The target is a YqcC-like domain-containing protein.

Target sequence: MALLLLAAELRAAGCGNLFAARAGQPEVLDRMQAIYSEVADQLLQLEGELRRLELWQGEAPPAEALASTEPFCVDTLTLPQWLQFIFLPRMQMMIEQEVPLPRECGIAPIAEEFFKGRGGAAELVAILEAIDQRLQRG

Starting minibinder sequence: NLDDFLSEEELIEKYEKLAKEAFEVYKKTGNYFAAFDALYKILEKFKSEEAKKLAHFMWADFVDSQ

Computed backbone of the complex, before any changes:
Amino acid sequence: MALLLLAAELRAAGCGNLFAARAGQPEVLDRMQAIYSEVADQLLQLEGELRRLELWQGEAPPAEALASTEPFCVDTLTLPQWLQFIFLPRMQMMIEQEVPLPRECGIAPIAEEFFKGRGGAAELVAILEAIDQRLQRG
Amino acid sequence: NLDDFLSEEELIEKYEKLAKEAFEVYKKTGNYFAAFDALYKILEKFKSEEAKKLAHFMWADFVDSQ
């Protein structure tokens, strides 16, 4: 229902006019560019920390593992694999395509549990907390 | 693939059905990326930049309605 109404509105107004009216206002565009820039920097920090902890692997998991529809691919991937092969590429693609980012990922609690009793991951968890908080702020 | 033979109007209708199904998956699982991937595969079949902008706007409106 909402998609058909929106399609009719875009046809009537021209595709760019409706998009510009809602997402293209100068103040909205400034906030979107700030979110994208800040999250892109956080994604670079995340990759760097995964590499520093030697959690970045050179070979991708099997295609079947990457195709899981479970949250965080909990049935097929470790959290570092999910971060490297799902989260980072999808977030980078959303930024490149200028589409909205997810507002709630809840990655930090999962990371705290994954690394429970293992030293050395405090900075990784802090980066994920900052990402979670930045996405929630919008 | 049967999707290659659909008109633009038929693709929009299929997109709406899949968007509703993806939205229900998101509501049940919290898996934003699985929902996005399903919608993105349909978007690749749209041939016009106007249809791609429509799809991006619909996805943005969907996300904001959360």

All structures and outcomes here are computed predictions, and none has been confirmed by experiment.

Q: Are the binder swaps Y15H, F57W, M58Q and D64L predicted to improve binding?

A: No, predicted binding worsens. Neither the start nor this variant of helices 1 and 3 docks reliably, so contacts cannot explain why. The start remains the running best.

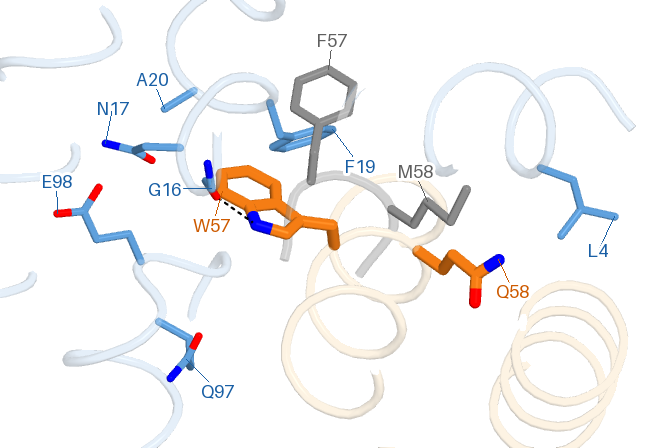
F57W and M58Q near target F19, Q97 and E98, with old side chains gray, new ones orange and target residues blue. Dashes in these pictures mark polar contacts in a single prediction; the discussion ignores those that don't recur across predictions.

Q: Are F33I and L54F bad news for predicted binding?

A: Yes, it suffers. Helix 2 loses an aromatic ring and helix 3 gains one, but the binder's placement stays too uncertain to suggest a cause.

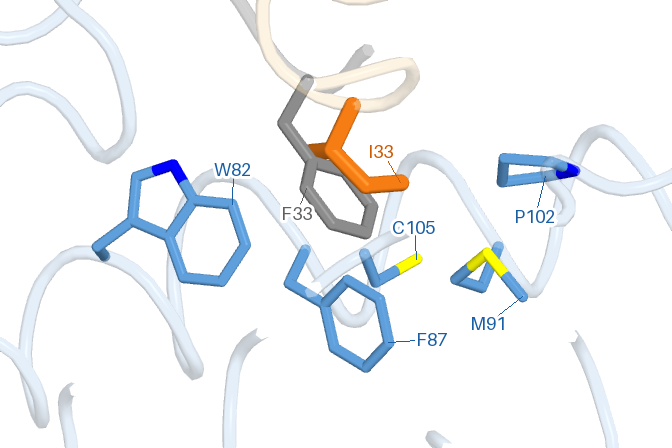
F33I near target W82, F87 and M91.

Q: Are F36W and Y40Q expected to increase affinity?

A: Yes, a large increase is expected. The binder now docks convincingly: on helix 2, W36 rests against target R90, M93 and M94, while Q40 grazes target Q97. The broad indole plausibly suits those methionines, though either swap could drive the gain. Both enter the running best.

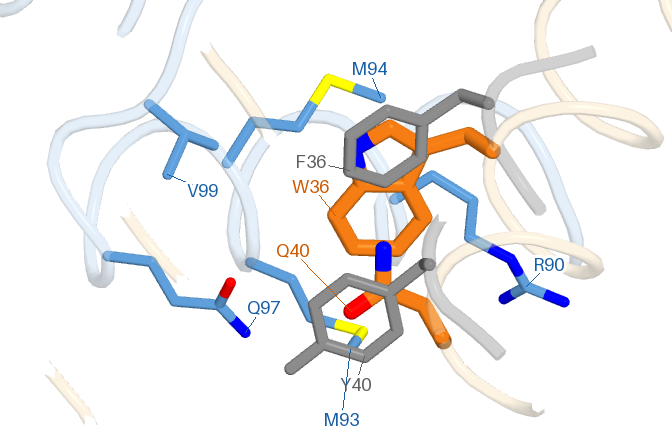
F36W and Y40Q near target R90, M93, M94 and Q97.

Q: Does E49K improve the modelled fit at the interface?

A: No, predicted binding worsens sharply. Binder E49, on helix 3, has no lasting target contact, yet reversing its charge leaves the docking uncertain. The contacts do not explain this.

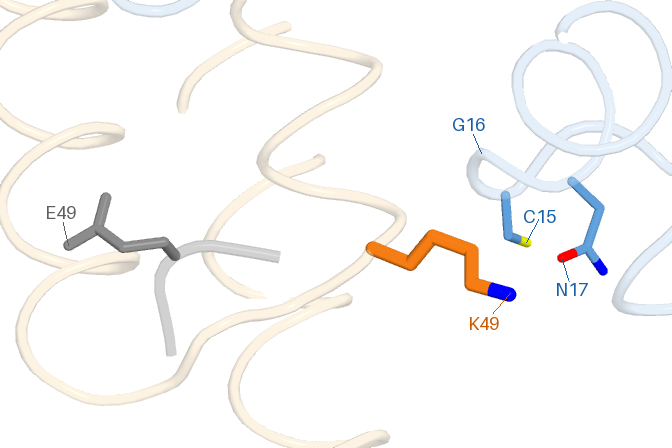
E49K near target C15, G16 and N17.

Q: Do E8W, G30M, D37E and K53G improve predicted binding?

A: No, they make it much worse. In the running best, D37 forms a salt bridge with target R90, and K53 another with target E98. Disturbing these pairs may be why the variant has no reliable placement.

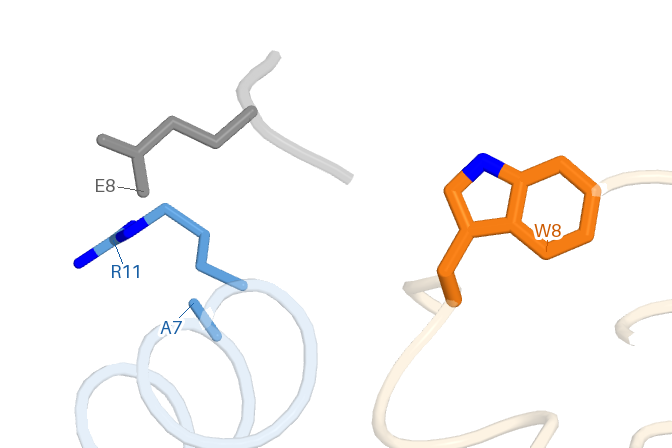
E8W near target A7 and R11.

Q: Do F5I, E8Q, L54Q and F57E spell trouble for predicted binding?

A: Yes, it suffers badly, and the docking becomes doubtful. Binder F57, on helix 3, lies against target F19, V99 and P100. A charged glutamate probably suits that nonpolar patch poorly, although the other swaps may contribute.

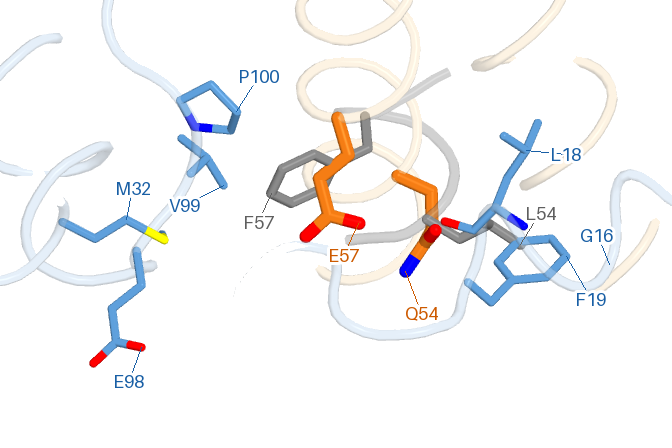
F57E and L54Q near target F19, V99 and P100.

Q: Are T29L, Y32F, A34Q and W36Y expected to raise affinity?

A: No, a large decrease is expected. Beforehand, binder T29 and A34 meet target T69, while binder Y32 and W36 share target M94. Altering both patches at once may be what unsettles the docking.

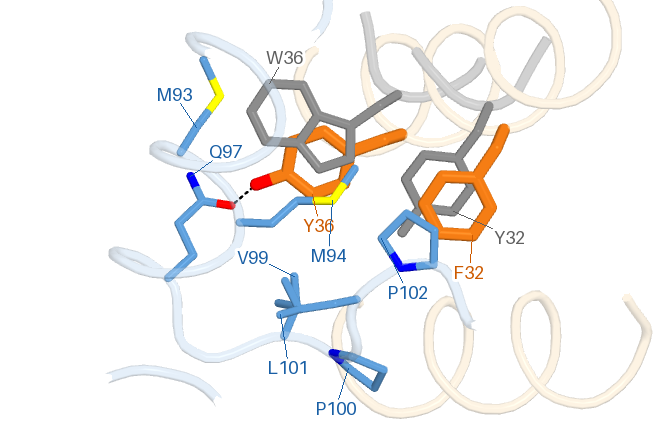
W36Y and Y32F near target M93, M94 and P102.

Q: Does Y15L improve modelled complementarity with the target?

A: Yes, predicted binding improves. Neither side chain at this helix 1 position steadily touches the target, so the effect is probably indirect. The binder shifts: its E16 gains a salt bridge with target R11, and its E50 meets target L3 and hydrogen-bonds to the backbone of target M1. Y15L joins the running best.

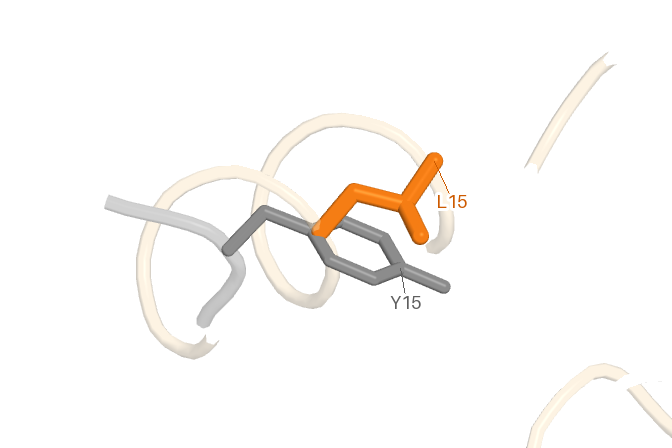
Y15L, with no target residue close enough to draw.

Q: Are N31H, Y32I, F33M and D64W predicted to improve binding?

A: No, predicted binding is far worse. In the running best, loop residue N31 hydrogen-bonds to the backbone of target T69 and E70, and binder F33 nestles among target W82, I86, F87, R90, M91 and M94. The variant cannot be placed reliably, perhaps because those sites favor a small amide and an aromatic ring.

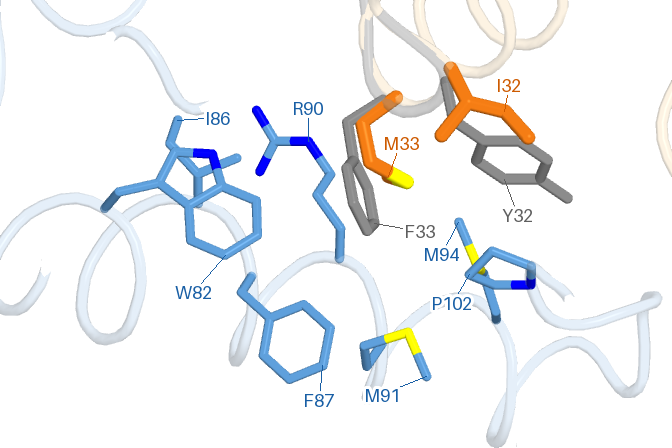
F33M and Y32I near target W82, F87, M94 and P102.

Q: Are E9H and D37K bad news for modelled binding?

A: Yes, it weakens. Binder H9 finds target L10, but K37 replaces the salt bridge to target R90 with a positive charge beside another. Repulsion is a likely cause, though neither swap is tested alone.

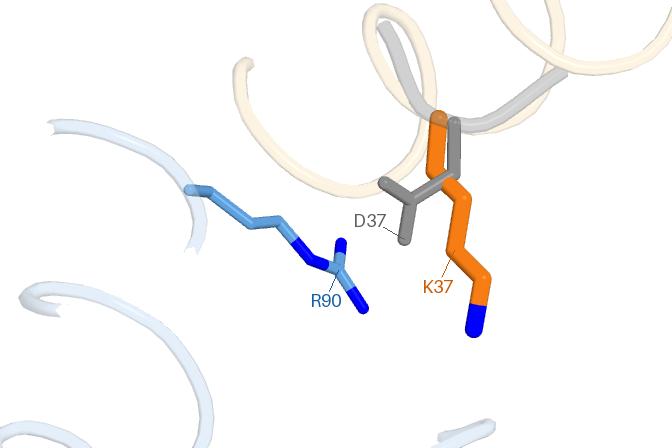
D37K near target R90.

Q: Are E9Y and G30I expected to increase affinity?

A: No, a steep drop is expected. Binder E9 only brushes target L6, and binder G30 target P71, yet the docking becomes uncertain. The binder's loop may need glycine's flexibility, but these light contacts settle little.

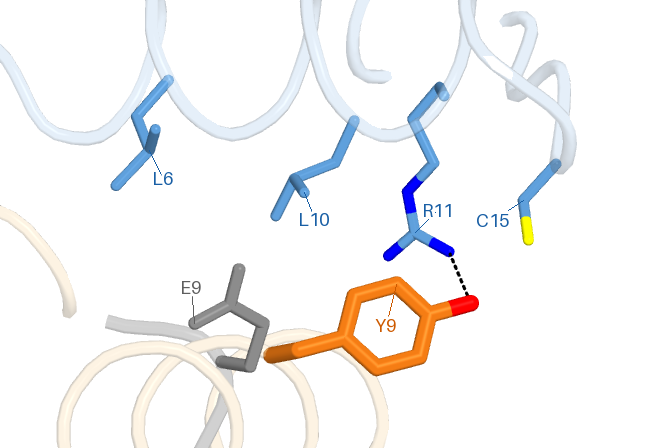
E9Y near target L6, L10 and R11.

Q: Does W36T improve the modelled fit?

A: No, predicted binding is about unchanged. Threonine keeps contact with target M94 but gives up R90 and M93, while binder D64 gains a salt bridge with target R103, which may compensate. The large ring seems dispensable here, though W36 stays in the running best.

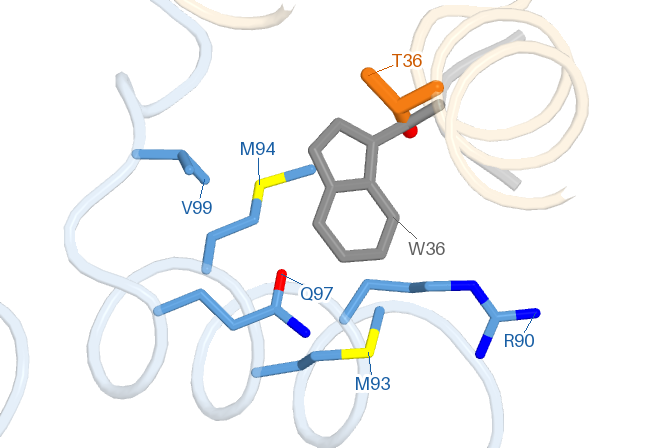
W36T near target R90, M93 and M94.

Q: Does L54F on its own improve predicted binding?

A: No, it makes it far worse. On helix 3, L54 fits against target L3, L4 and A7, whereas F54 keeps only A7. Binder E50 also loses target M1 and L3, and binder W36 loses target R90. The rigid ring appears too bulky for this patch.

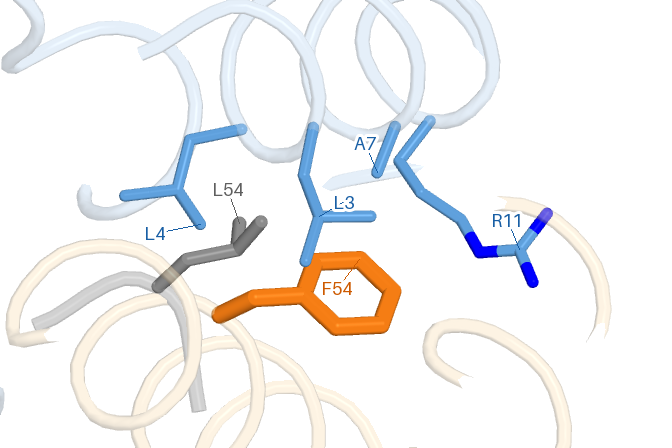
L54F near target L3, L4 and A7.

Q: Are Q40E, F57Y, D61E and S65A bad news for predicted binding?

A: No, the news is roughly neutral, and none is kept. Binder Y57 retains target P100 but loses F19, A23 and M32, and binder E61 lacks the salt bridge D61 makes with target R11. The contacts do not explain why these losses cost so little.

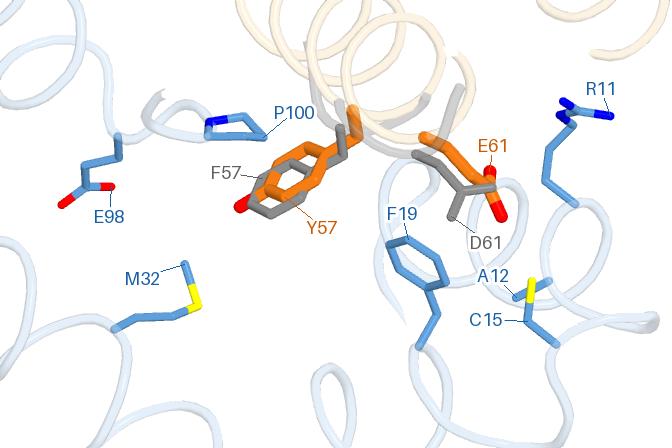
F57Y and D61E near target R11, F19 and P100.

Q: Are I12W and S65Y expected to raise affinity?

A: No, a decrease is expected. On helix 1, I12 lies against target L3, L6, A7 and L10. Tryptophan keeps L10 and reaches target C15, N17 and A20, while binder E16 loses its salt bridge to target R11. Binder position 65 makes no steady contact either way, so bulk at 12 is the likelier cause.

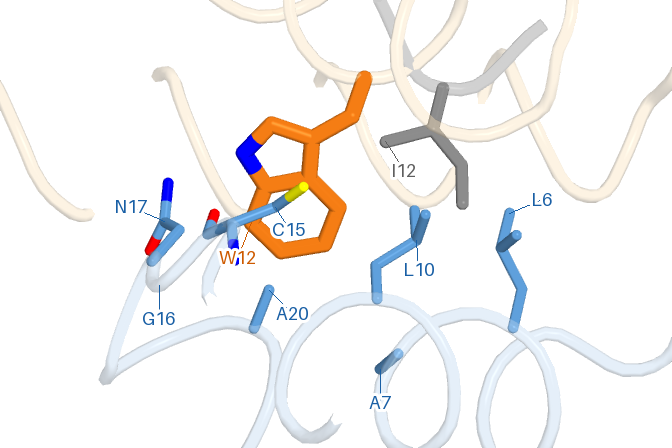
I12W near target L10, C15, N17 and A20.

Q: Do E8N, L11I, G30A and D37N improve modelled complementarity?

A: No, predicted binding worsens greatly. The binder's neutral N37 cannot keep the salt bridge to target R90, and binder positions 11, 12 and 54 all lose their hold on target L3. Both losses plausibly matter.

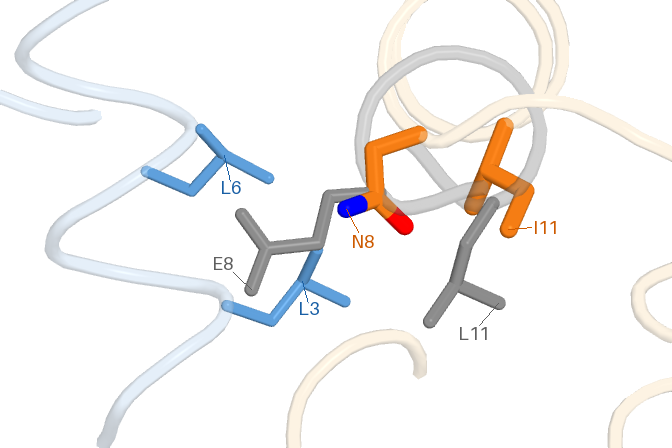
E8N and L11I near target L3 and L6.

Q: Do A34V, Q40F, H56F and F57H improve predicted binding?

A: No, it becomes much worse. Binder F40 gains contact with target R90, M93 and M94, but binder position 57 loses target F19, A23 and M32. The binder also shifts, and its N31 loses the hydrogen bond to target T69. The new packing apparently cannot offset the disruption.

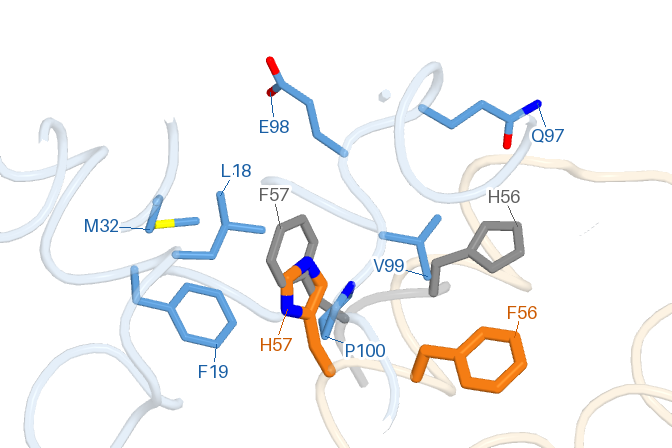
F57H and H56F near target L18, V99 and P100.

Q: Do I12V, A34V, K41L and I42D spell trouble for predicted binding?

A: No, good news: it improves. The binder's smaller V12 keeps only target L3, while its V34 presses on target T69, which alanine merely grazes. Positions 41 and 42, on helix 2, make no steady target contact before or after. With some packing lost elsewhere, the contacts do not fully explain the gain. All four swaps join the running best.

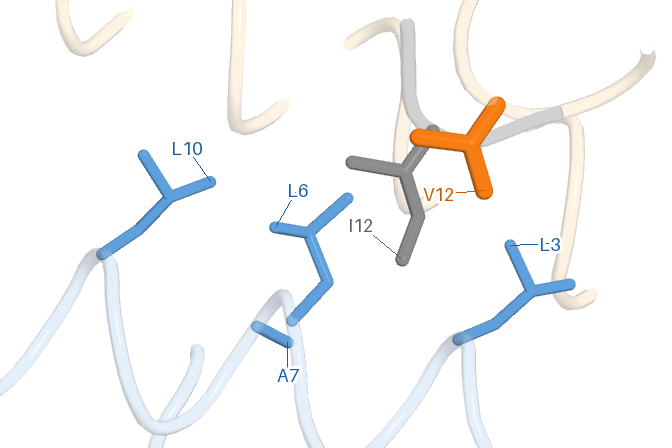
I12V near target L3, L6, A7 and L10.

Q: Are Y32F, V34I, E50D and K53M expected to increase affinity?

A: No, a large decrease is expected. Binder F32 and I34 keep the same target partners, and binder D50 gains a salt bridge with target R22. However, uncharged M53 loses the binder's salt bridge to target E98, a plausible but unproven cause.

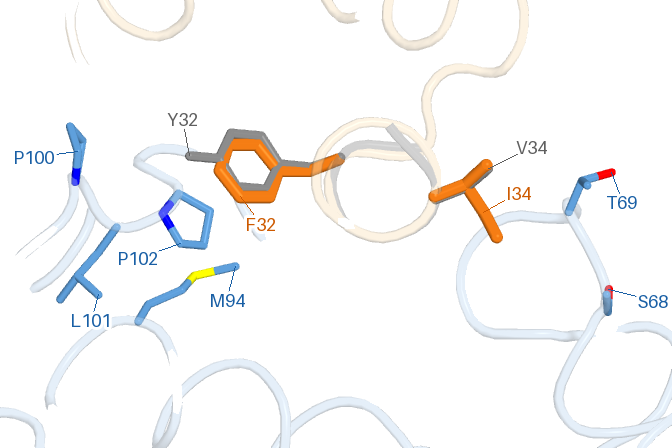
Y32F and V34I near target T69, M94 and P102.

The overall best design carries I12V, Y15L, A34V, F36W, Y40Q, K41L and I42D. It docks with confidence and is predicted to bind far better than the start.

Final sequence: NLDDFLSEEELVEKLEKLAKEAFEVYKKTGNYFVAWDALQLDLEKFKSEEAKKLAHFMWADFVDSQ

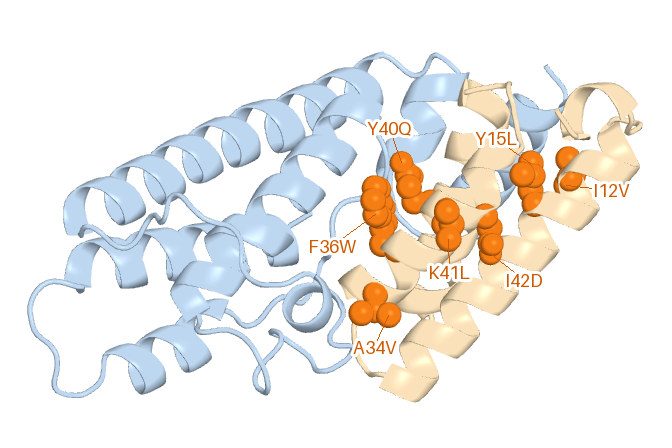
The final complex, with the target pale blue, the binder pale orange and side chains that differ from the start as orange spheres.

The predictions favor a binder whose helix 2 covers the target's aromatic and methionine-rich surface. Binder F33 sits among target W82, F87, R90, M91 and M94, flanked by binder Y32 and W36, although threonine also serves at 36. Nearby, binder N31 hydrogen-bonds to the backbone of target T69 and E70, and binder V34 rests on T69. Opposite charges appear useful, with binder D37 facing target R90 and binder K53 facing target E98, though neither is tested alone.

Around target L3, the predictions favor modest aliphatic side chains at binder positions 12 and 54, with leucine at 15 apparently helping indirectly. Against target P100, they accept phenylalanine or tyrosine at binder position 57. They disfavor phenylalanine at 54 and lysine at 49 and, on the weaker evidence of combined swaps, tryptophan at 12, glutamate or histidine at 57, replacing the loop's G30, and removing or reversing the charges at 37 and 53.